# Substitutions in a minibinder against a TetR family regulator

The target is a TetR family transcriptional regulator from Alteromonadaceae.

Target sequence: MKYAESEVIEKATTLFWQKGFQAAGMRDIQQALDMRPGSIYARFKSKEGLFQLVVEKYVTNSQEKLSIVINADCPLDALRAFFVSELINPEEMRFQRQCLLIKSITELEMLGENGKQSVLDGMSTLKACFKSIVEKAVQTNSLPTSTPVDKAADWLQNQFVGLRTFALMQSDDHAIETMIDKVLIDLKTSWPE

Starting minibinder sequence: MRFRPENFDEYMKELVRRAQEKVREITKTSGGEDAREKIEEVFREYRREMRELRRLAAEAARQ

All structures and outcomes described here come from computation, not measurement.

## Round 1: M12E+E40A+F43E

Against the starting design, the first reference, M12E+E40A+F43E has a strongly negative predicted effect. Binder Phe43, on helix 2, originally sits among target Ile68, Ala81, Phe82 and Ser85, binder Glu40 pairs with target Arg80, and binder Met12 is peripheral. The variant cannot be placed reliably, plausibly because it puts a charge into a hydrophobic patch while removing a salt bridge.

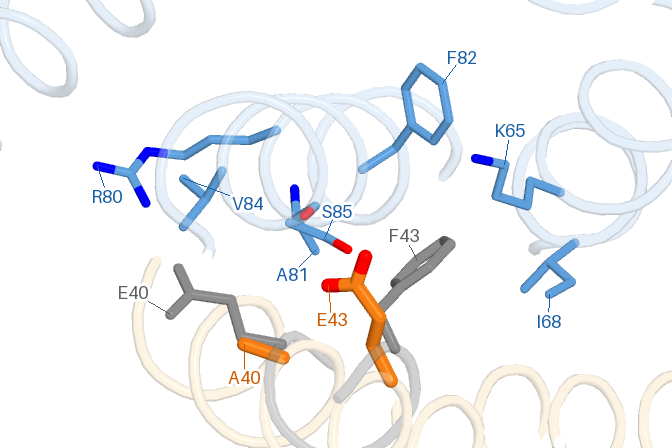
F43E and E40A overlaid on the reference pose near target Ile68, Arg80 and Phe82, with old side chains gray, new ones orange and target residues blue. Dashes in these pictures mark polar contacts in a single prediction; the discussion ignores those that don't recur across predictions.

## Round 2: P5L+F8Y+Q20K

With P5L+F8Y+Q20K, predicted affinity rises sharply, and the variant becomes the reference. In the binder's opening loop, Leu5 gains a contact with target Tyr3. On helix 1, where Phe8 only grazes target Ser6, Tyr8 rests against it and hydrogen-bonds to target Glu10. Binder Lys20 keeps glutamine's hydrogen bond to target Ser67 and extends to Asn71. Any of these gains could contribute.

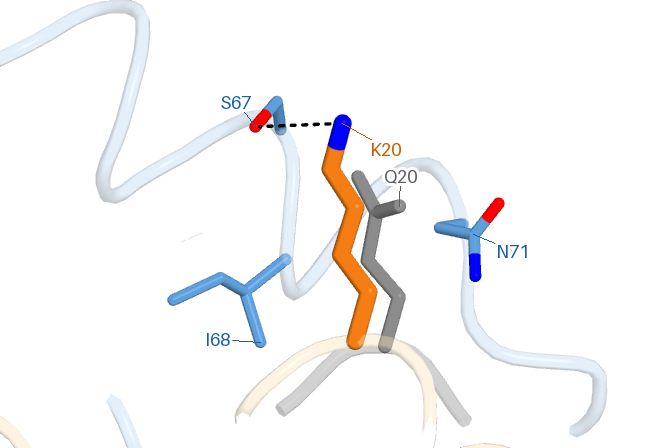
Q20K beside target Ser67, Ile68 and Asn71.

## Round 3: L5F+E40D+R54Y

L5F+E40D+R54Y comes out far behind in the prediction, with no dependable binding geometry. Tyrosine cannot reproduce binder Arg54's salt bridge to target Glu10, and the shorter Asp40 may struggle to reach target Arg80. Binder Phe5 also adds bulk where leucine meets target Tyr3.

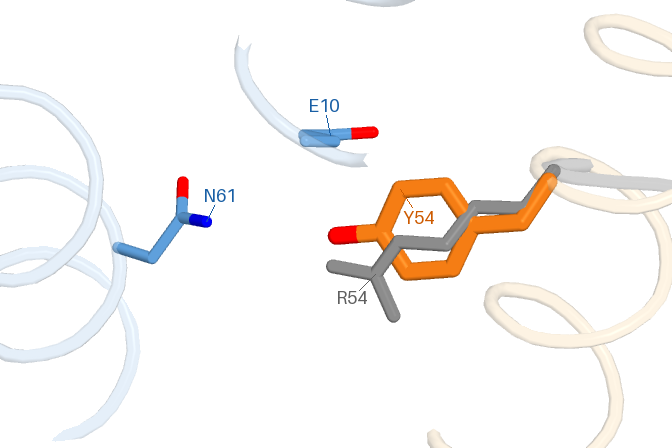
R54Y overlaid on the reference pose, with target Glu10 and Asn61.

## Round 4: Y8F+R51E

Predicted affinity falls steeply with Y8F+R51E. Lacking the hydroxyl, binder Phe8 loses the hydrogen bond to target Glu10 and meets Tyr3 instead. Charge reversal at binder position 51 removes a salt bridge to target Glu91. The result is consistent with a useful tyrosine hydroxyl but does not isolate it.

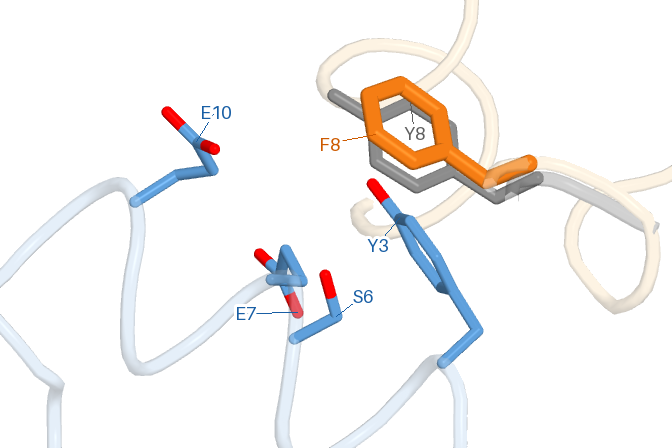
Y8F among target Tyr3, Ser6, Glu7 and Glu10.

## Round 5: E6V+K20R+E40A+R47L

The predicted effect of E6V+K20R+E40A+R47L is strongly negative, and the binder's placement becomes uncertain. In the reference, binder Glu40 pairs with target Arg80, and binder Arg47 with target Glu86 and Glu92. Nonpolar replacements cannot form these salt bridges. The other substitutions may disturb contacts with target Tyr3 and Ser67.

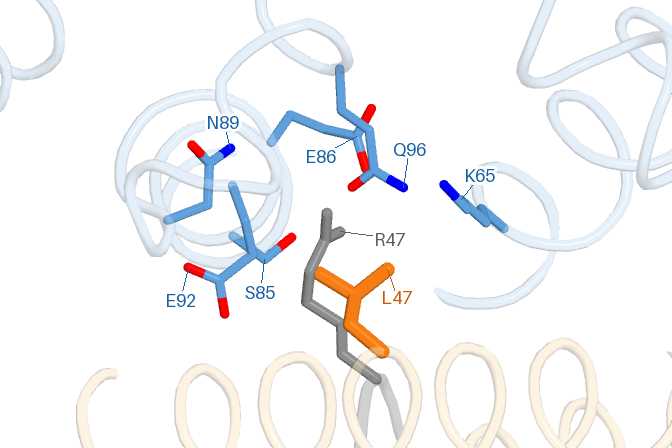
R47L near target Lys65, Ser85, Glu86 and Glu92.

## Round 6: E6P+D9V+V16A

E6P+D9V+V16A lands far behind in the prediction, without a trustworthy docking. Binder Glu6 and Val16 originally touch target Tyr3 and Glu64, respectively, while binder Asp9 hydrogen-bonds to target Ser6. Valine's side chain cannot make that bond, and proline may constrain the loop.

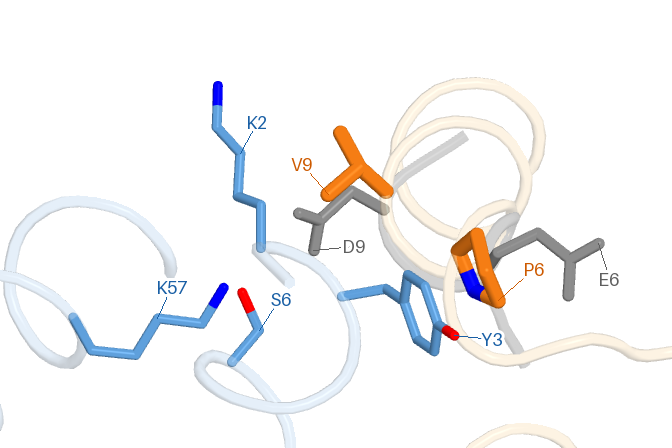
D9V and E6P overlaid on the reference pose, with target Tyr3, Ser6 and Lys57.

## Round 7: T27E+A57L

T27E+A57L comes out ahead in the prediction and replaces the round 2 design as the reference. Whereas binder Thr27 simply touches target Cys74, Glu27 hydrogen-bonds to the loop backbone at target Asp73 and Cys74. A carboxylate suits exposed backbone amides, which may offset the like charge of Asp73. Binder Leu57 reaches target Ser6 and Glu7, where alanine makes little contact.

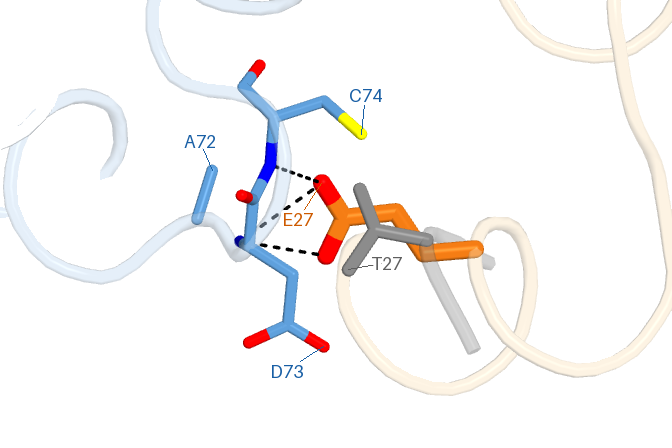
T27E beside target Ala72, Asp73 and Cys74.

## Round 8: F43L+Y46G

Under F43L+Y46G, predicted affinity falls sharply and no reliable complex emerges. Binder Phe43 covers the target's hydrophobic patch around Ile68, Val69 and Phe82, while binder Tyr46 lies against target Lys65 and Ile68. Removing both rings probably leaves this surface underfilled, and glycine may also destabilize helix 2.

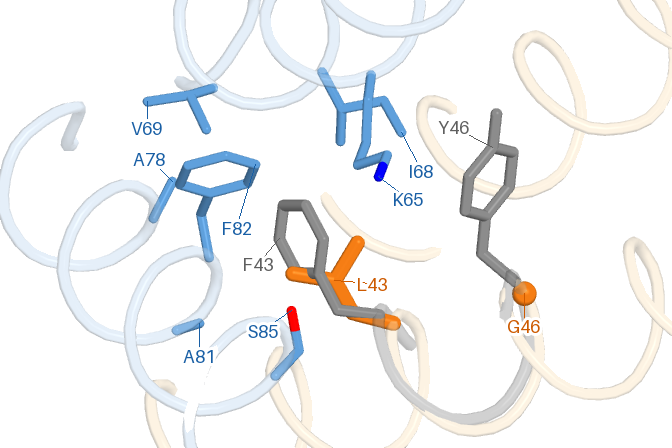
F43L and Y46G overlaid on the reference pose, with target Lys65, Ile68 and Phe82.

## Round 9: V16A+A35R+R47Y+A58F

The predicted effect of V16A+A35R+R47Y+A58F is positive, and all four substitutions pass into the reference. Binder Arg35 gains a salt bridge to target Asp77, and binder Phe58 lies against target Glu7, Glu10 and Lys11; neither original alanine makes a steady contact. Binder Tyr47 gives up arginine's salt bridges but hydrogen-bonds to target Glu86 and meets Lys65 without charge repulsion. Binder Ala16 still touches target Glu64, suggesting that V16A alone does not explain round 6.

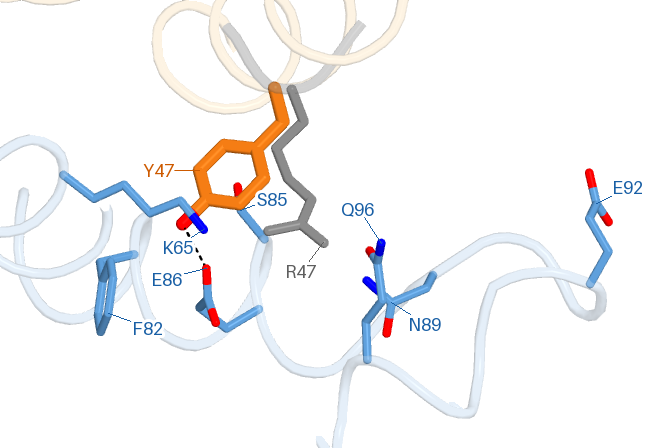
R47Y among target Lys65, Ser85 and Glu86.

## Round 10: L5A+K13Q+E27L

Predicted affinity falls with L5A+K13Q+E27L. Binder Leu27 still touches the target loop from Ala72 to Cys74 but loses glutamate's backbone hydrogen bonds, suggesting that this site rewards polarity. Binder Gln13 also retains little of lysine's contact with target Glu64, while position 5 makes little contact in either design.

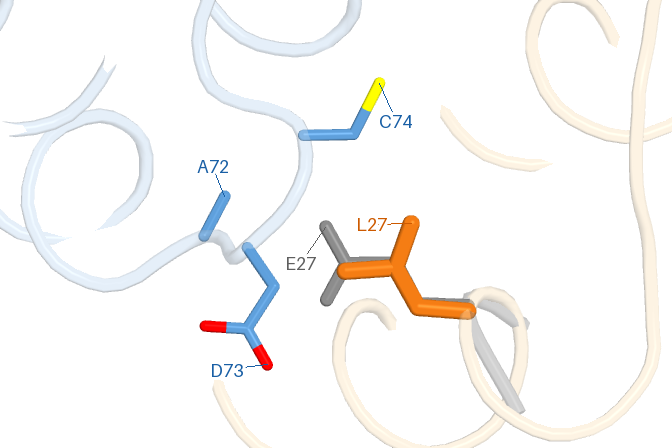
E27L beside target Ala72, Asp73 and Cys74.

## Round 11: V23E+Y47T

V23E+Y47T finishes far behind in the prediction. Binder Thr47 hydrogen-bonds to target Lys65 but loses tyrosine's contacts with Ser85 and Glu86. Binder Glu23 touches target Ile68 and Ala72 more than valine does, yet a charge against these nonpolar residues is probably costly.

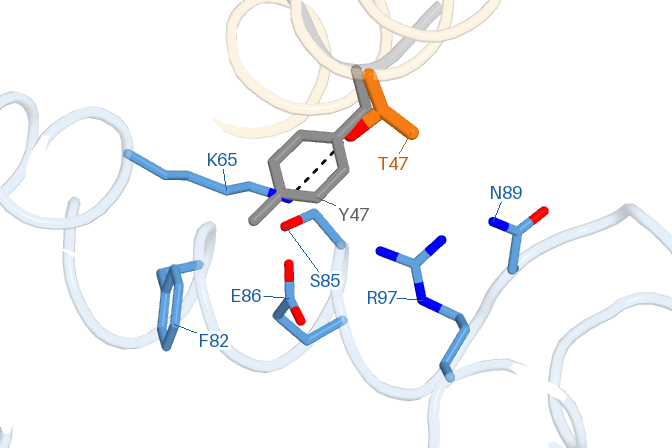
Y47T near target Lys65, Ser85 and Glu86.

## Round 12: Y8A+K13H+R35K+R54G

For Y8A+K13H+R35K+R54G, the predicted effect is strongly negative, leaving the binding mode unresolved. Binder Tyr8 and Arg54 both hold target Glu10 in the reference, so removing them may release that end of the interface. The other substitutions alter the partners of target Glu64 and Asp77, although binder Lys35 preserves the positive charge.

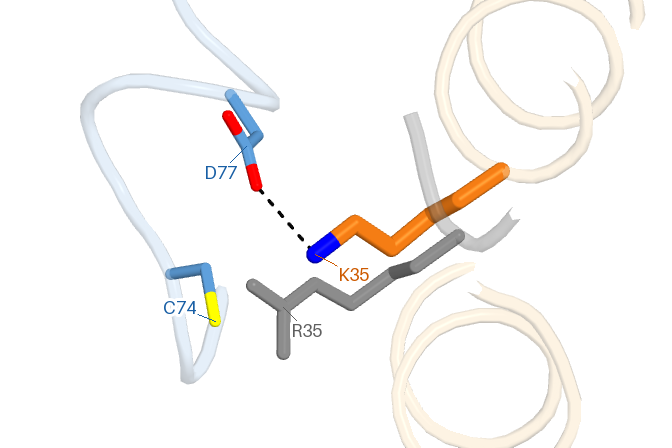
R35K beside target Cys74 and Asp77.

## Round 13: R35K+F43L+M50S+A61P

Predicted affinity falls heavily with R35K+F43L+M50S+A61P, and the binder finds no convincing position. Binder Phe43 again loses its ring, serine shortens the side chain facing target Lys65, and proline may distort the binder helix near target Glu7. The cost of R35K, if any, cannot be separated from these changes.

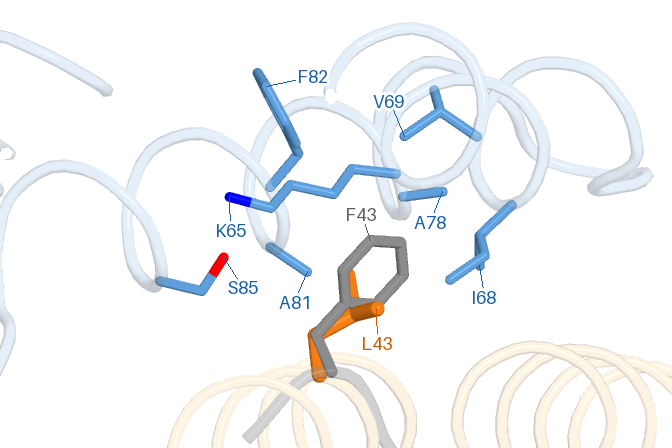
F43L among target Ile68, Val69, Ala78, Ala81 and Phe82.

## Round 14: A16H+K20N+E40R+Y47F

The prediction puts A16H+K20N+E40R+Y47F far behind, with no secure placement. Binder Arg40 would face target Arg80, turning attraction into repulsion, and binder Phe47 lacks the hydroxyl for bonding to target Glu86. On helix 1, His16 may crowd target Glu64, while Asn20 has less reach than lysine.

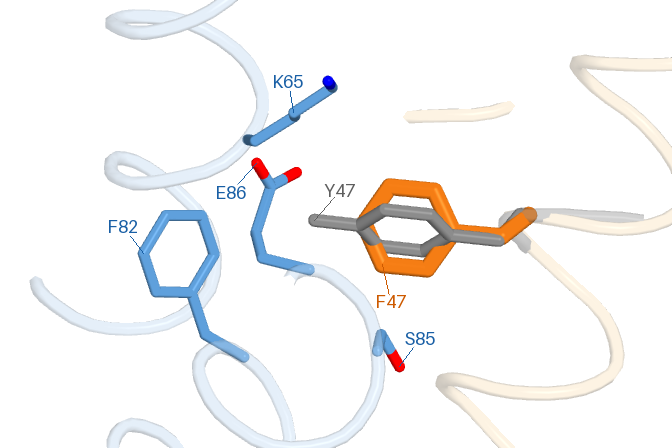
Y47F overlaid on the reference pose, with target Lys65, Ser85 and Glu86.

## Round 15: R35W+R36Y

R35W+R36Y has a negative predicted effect. Binder Trp35 keeps the contact with target Cys74 but forfeits the salt bridge to Asp77. Binder Tyr36 only brushes target Asp77, whereas arginine lies along both Asp77 and Arg80. Losing positive charge near this aspartate may outweigh any relief of repulsion from target Arg80.

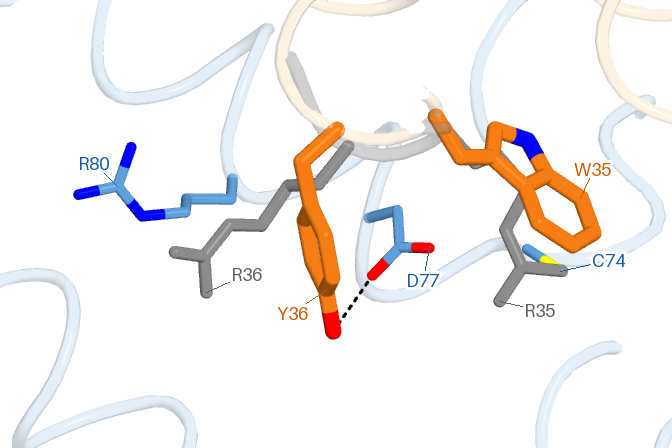
R36Y and R35W near target Cys74, Asp77 and Arg80.

## Round 16: R35Y+E40G+Y47S

With R35Y+E40G+Y47S, predicted affinity falls by a wide margin. Binder Tyr35 and Gly40 lose the salt bridges to target Asp77 and Arg80, respectively. Binder Ser47, like threonine earlier, hydrogen-bonds to target Lys65 but appears too short to span Ser85 and Glu86 as well.

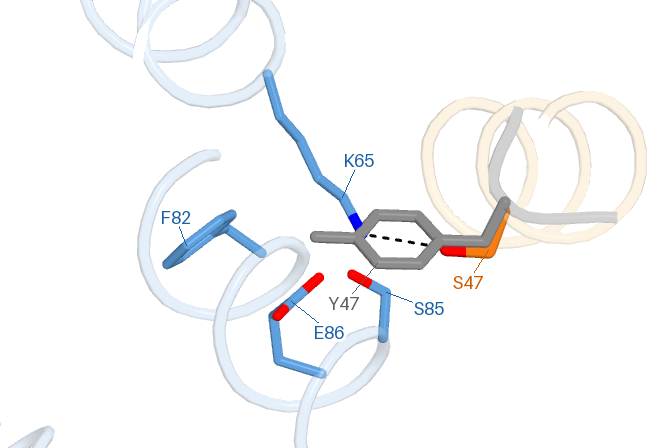
Y47S among target Lys65, Phe82, Ser85 and Glu86.

## Round 17: E27I+E40L+R54G+L57F

E27I+E40L+R54G+L57F comes out far behind in the prediction and cannot be docked with confidence. It removes the binder side chains that bond to the target's loop backbone, Arg80 and Glu10, a plausible combined cause. Whether binder Phe57 could replace leucine against target Glu7 remains unknown.

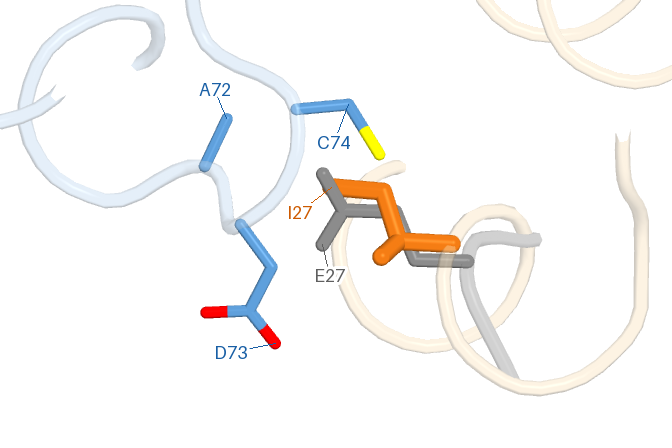
E27I overlaid on the reference pose, with target Ala72, Asp73 and Cys74.

## Round 18: A19L+E27R+F58L+A61R

The predicted effect of A19L+E27R+F58L+A61R is strongly negative, and the complex is poorly defined. Binder Arg27 might complement target Asp73, but its side chain cannot accept hydrogen bonds as glutamate does. Binder Leu19 and Arg61 may crowd target Ile68 and Glu7, respectively, while F58L removes the ring beside target Lys11.

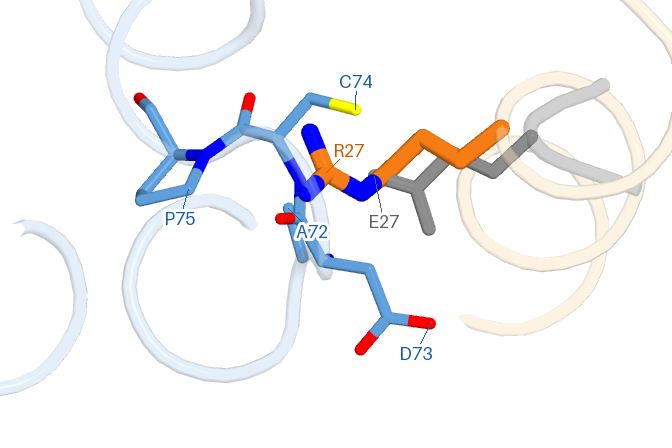
E27R overlaid on the reference pose, with target Ala72, Asp73, Cys74 and Pro75.

## The design carrying P5L+F8Y+V16A+Q20K+T27E+A35R+R47Y+A57L+A58F

The round 9 variant is the best overall, far ahead of the start in the prediction. It combines the substitutions of rounds 2, 7 and 9 and has a confidently modelled interface.

Final sequence: MRFRLENYDEYMKELARRAKEKVREIEKTSGGEDRREKIEEVFREYYREMRELRRLLFEAARQ

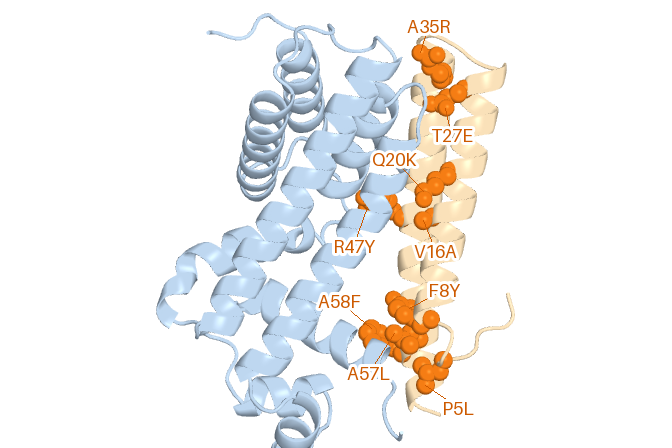
The final complex, with the target pale blue, the binder pale orange and side chains that differ from the start as orange spheres.

## What the predictions favor

Because every round combines substitutions, preferences at single positions are inferences. At the centre, the predictions favor aromatic binder residues: Phe43 on the target's Ile68, Val69, Ala78, Ala81 and Phe82, with Tyr46 and Tyr47 alongside, the latter bonding to target Glu86. On binder helix 1, small Ala19 and long Lys20 also cover target Ile68.

Around this core they favor matched polar partners: binder Glu27 for the backbone of target Asp73 and Cys74, binder Arg35 for target Asp77, and binder Glu40 for target Arg80. At the other end, binder Tyr8 and Arg54 engage target Glu10, while the binder's hydrophobic Leu57 and Phe58 cover the same target helix.

The predictions disfavor designs that put charge against the hydrophobic patch, shrink the central aromatics, strip these polar partners, or introduce glycine or proline into helix 2.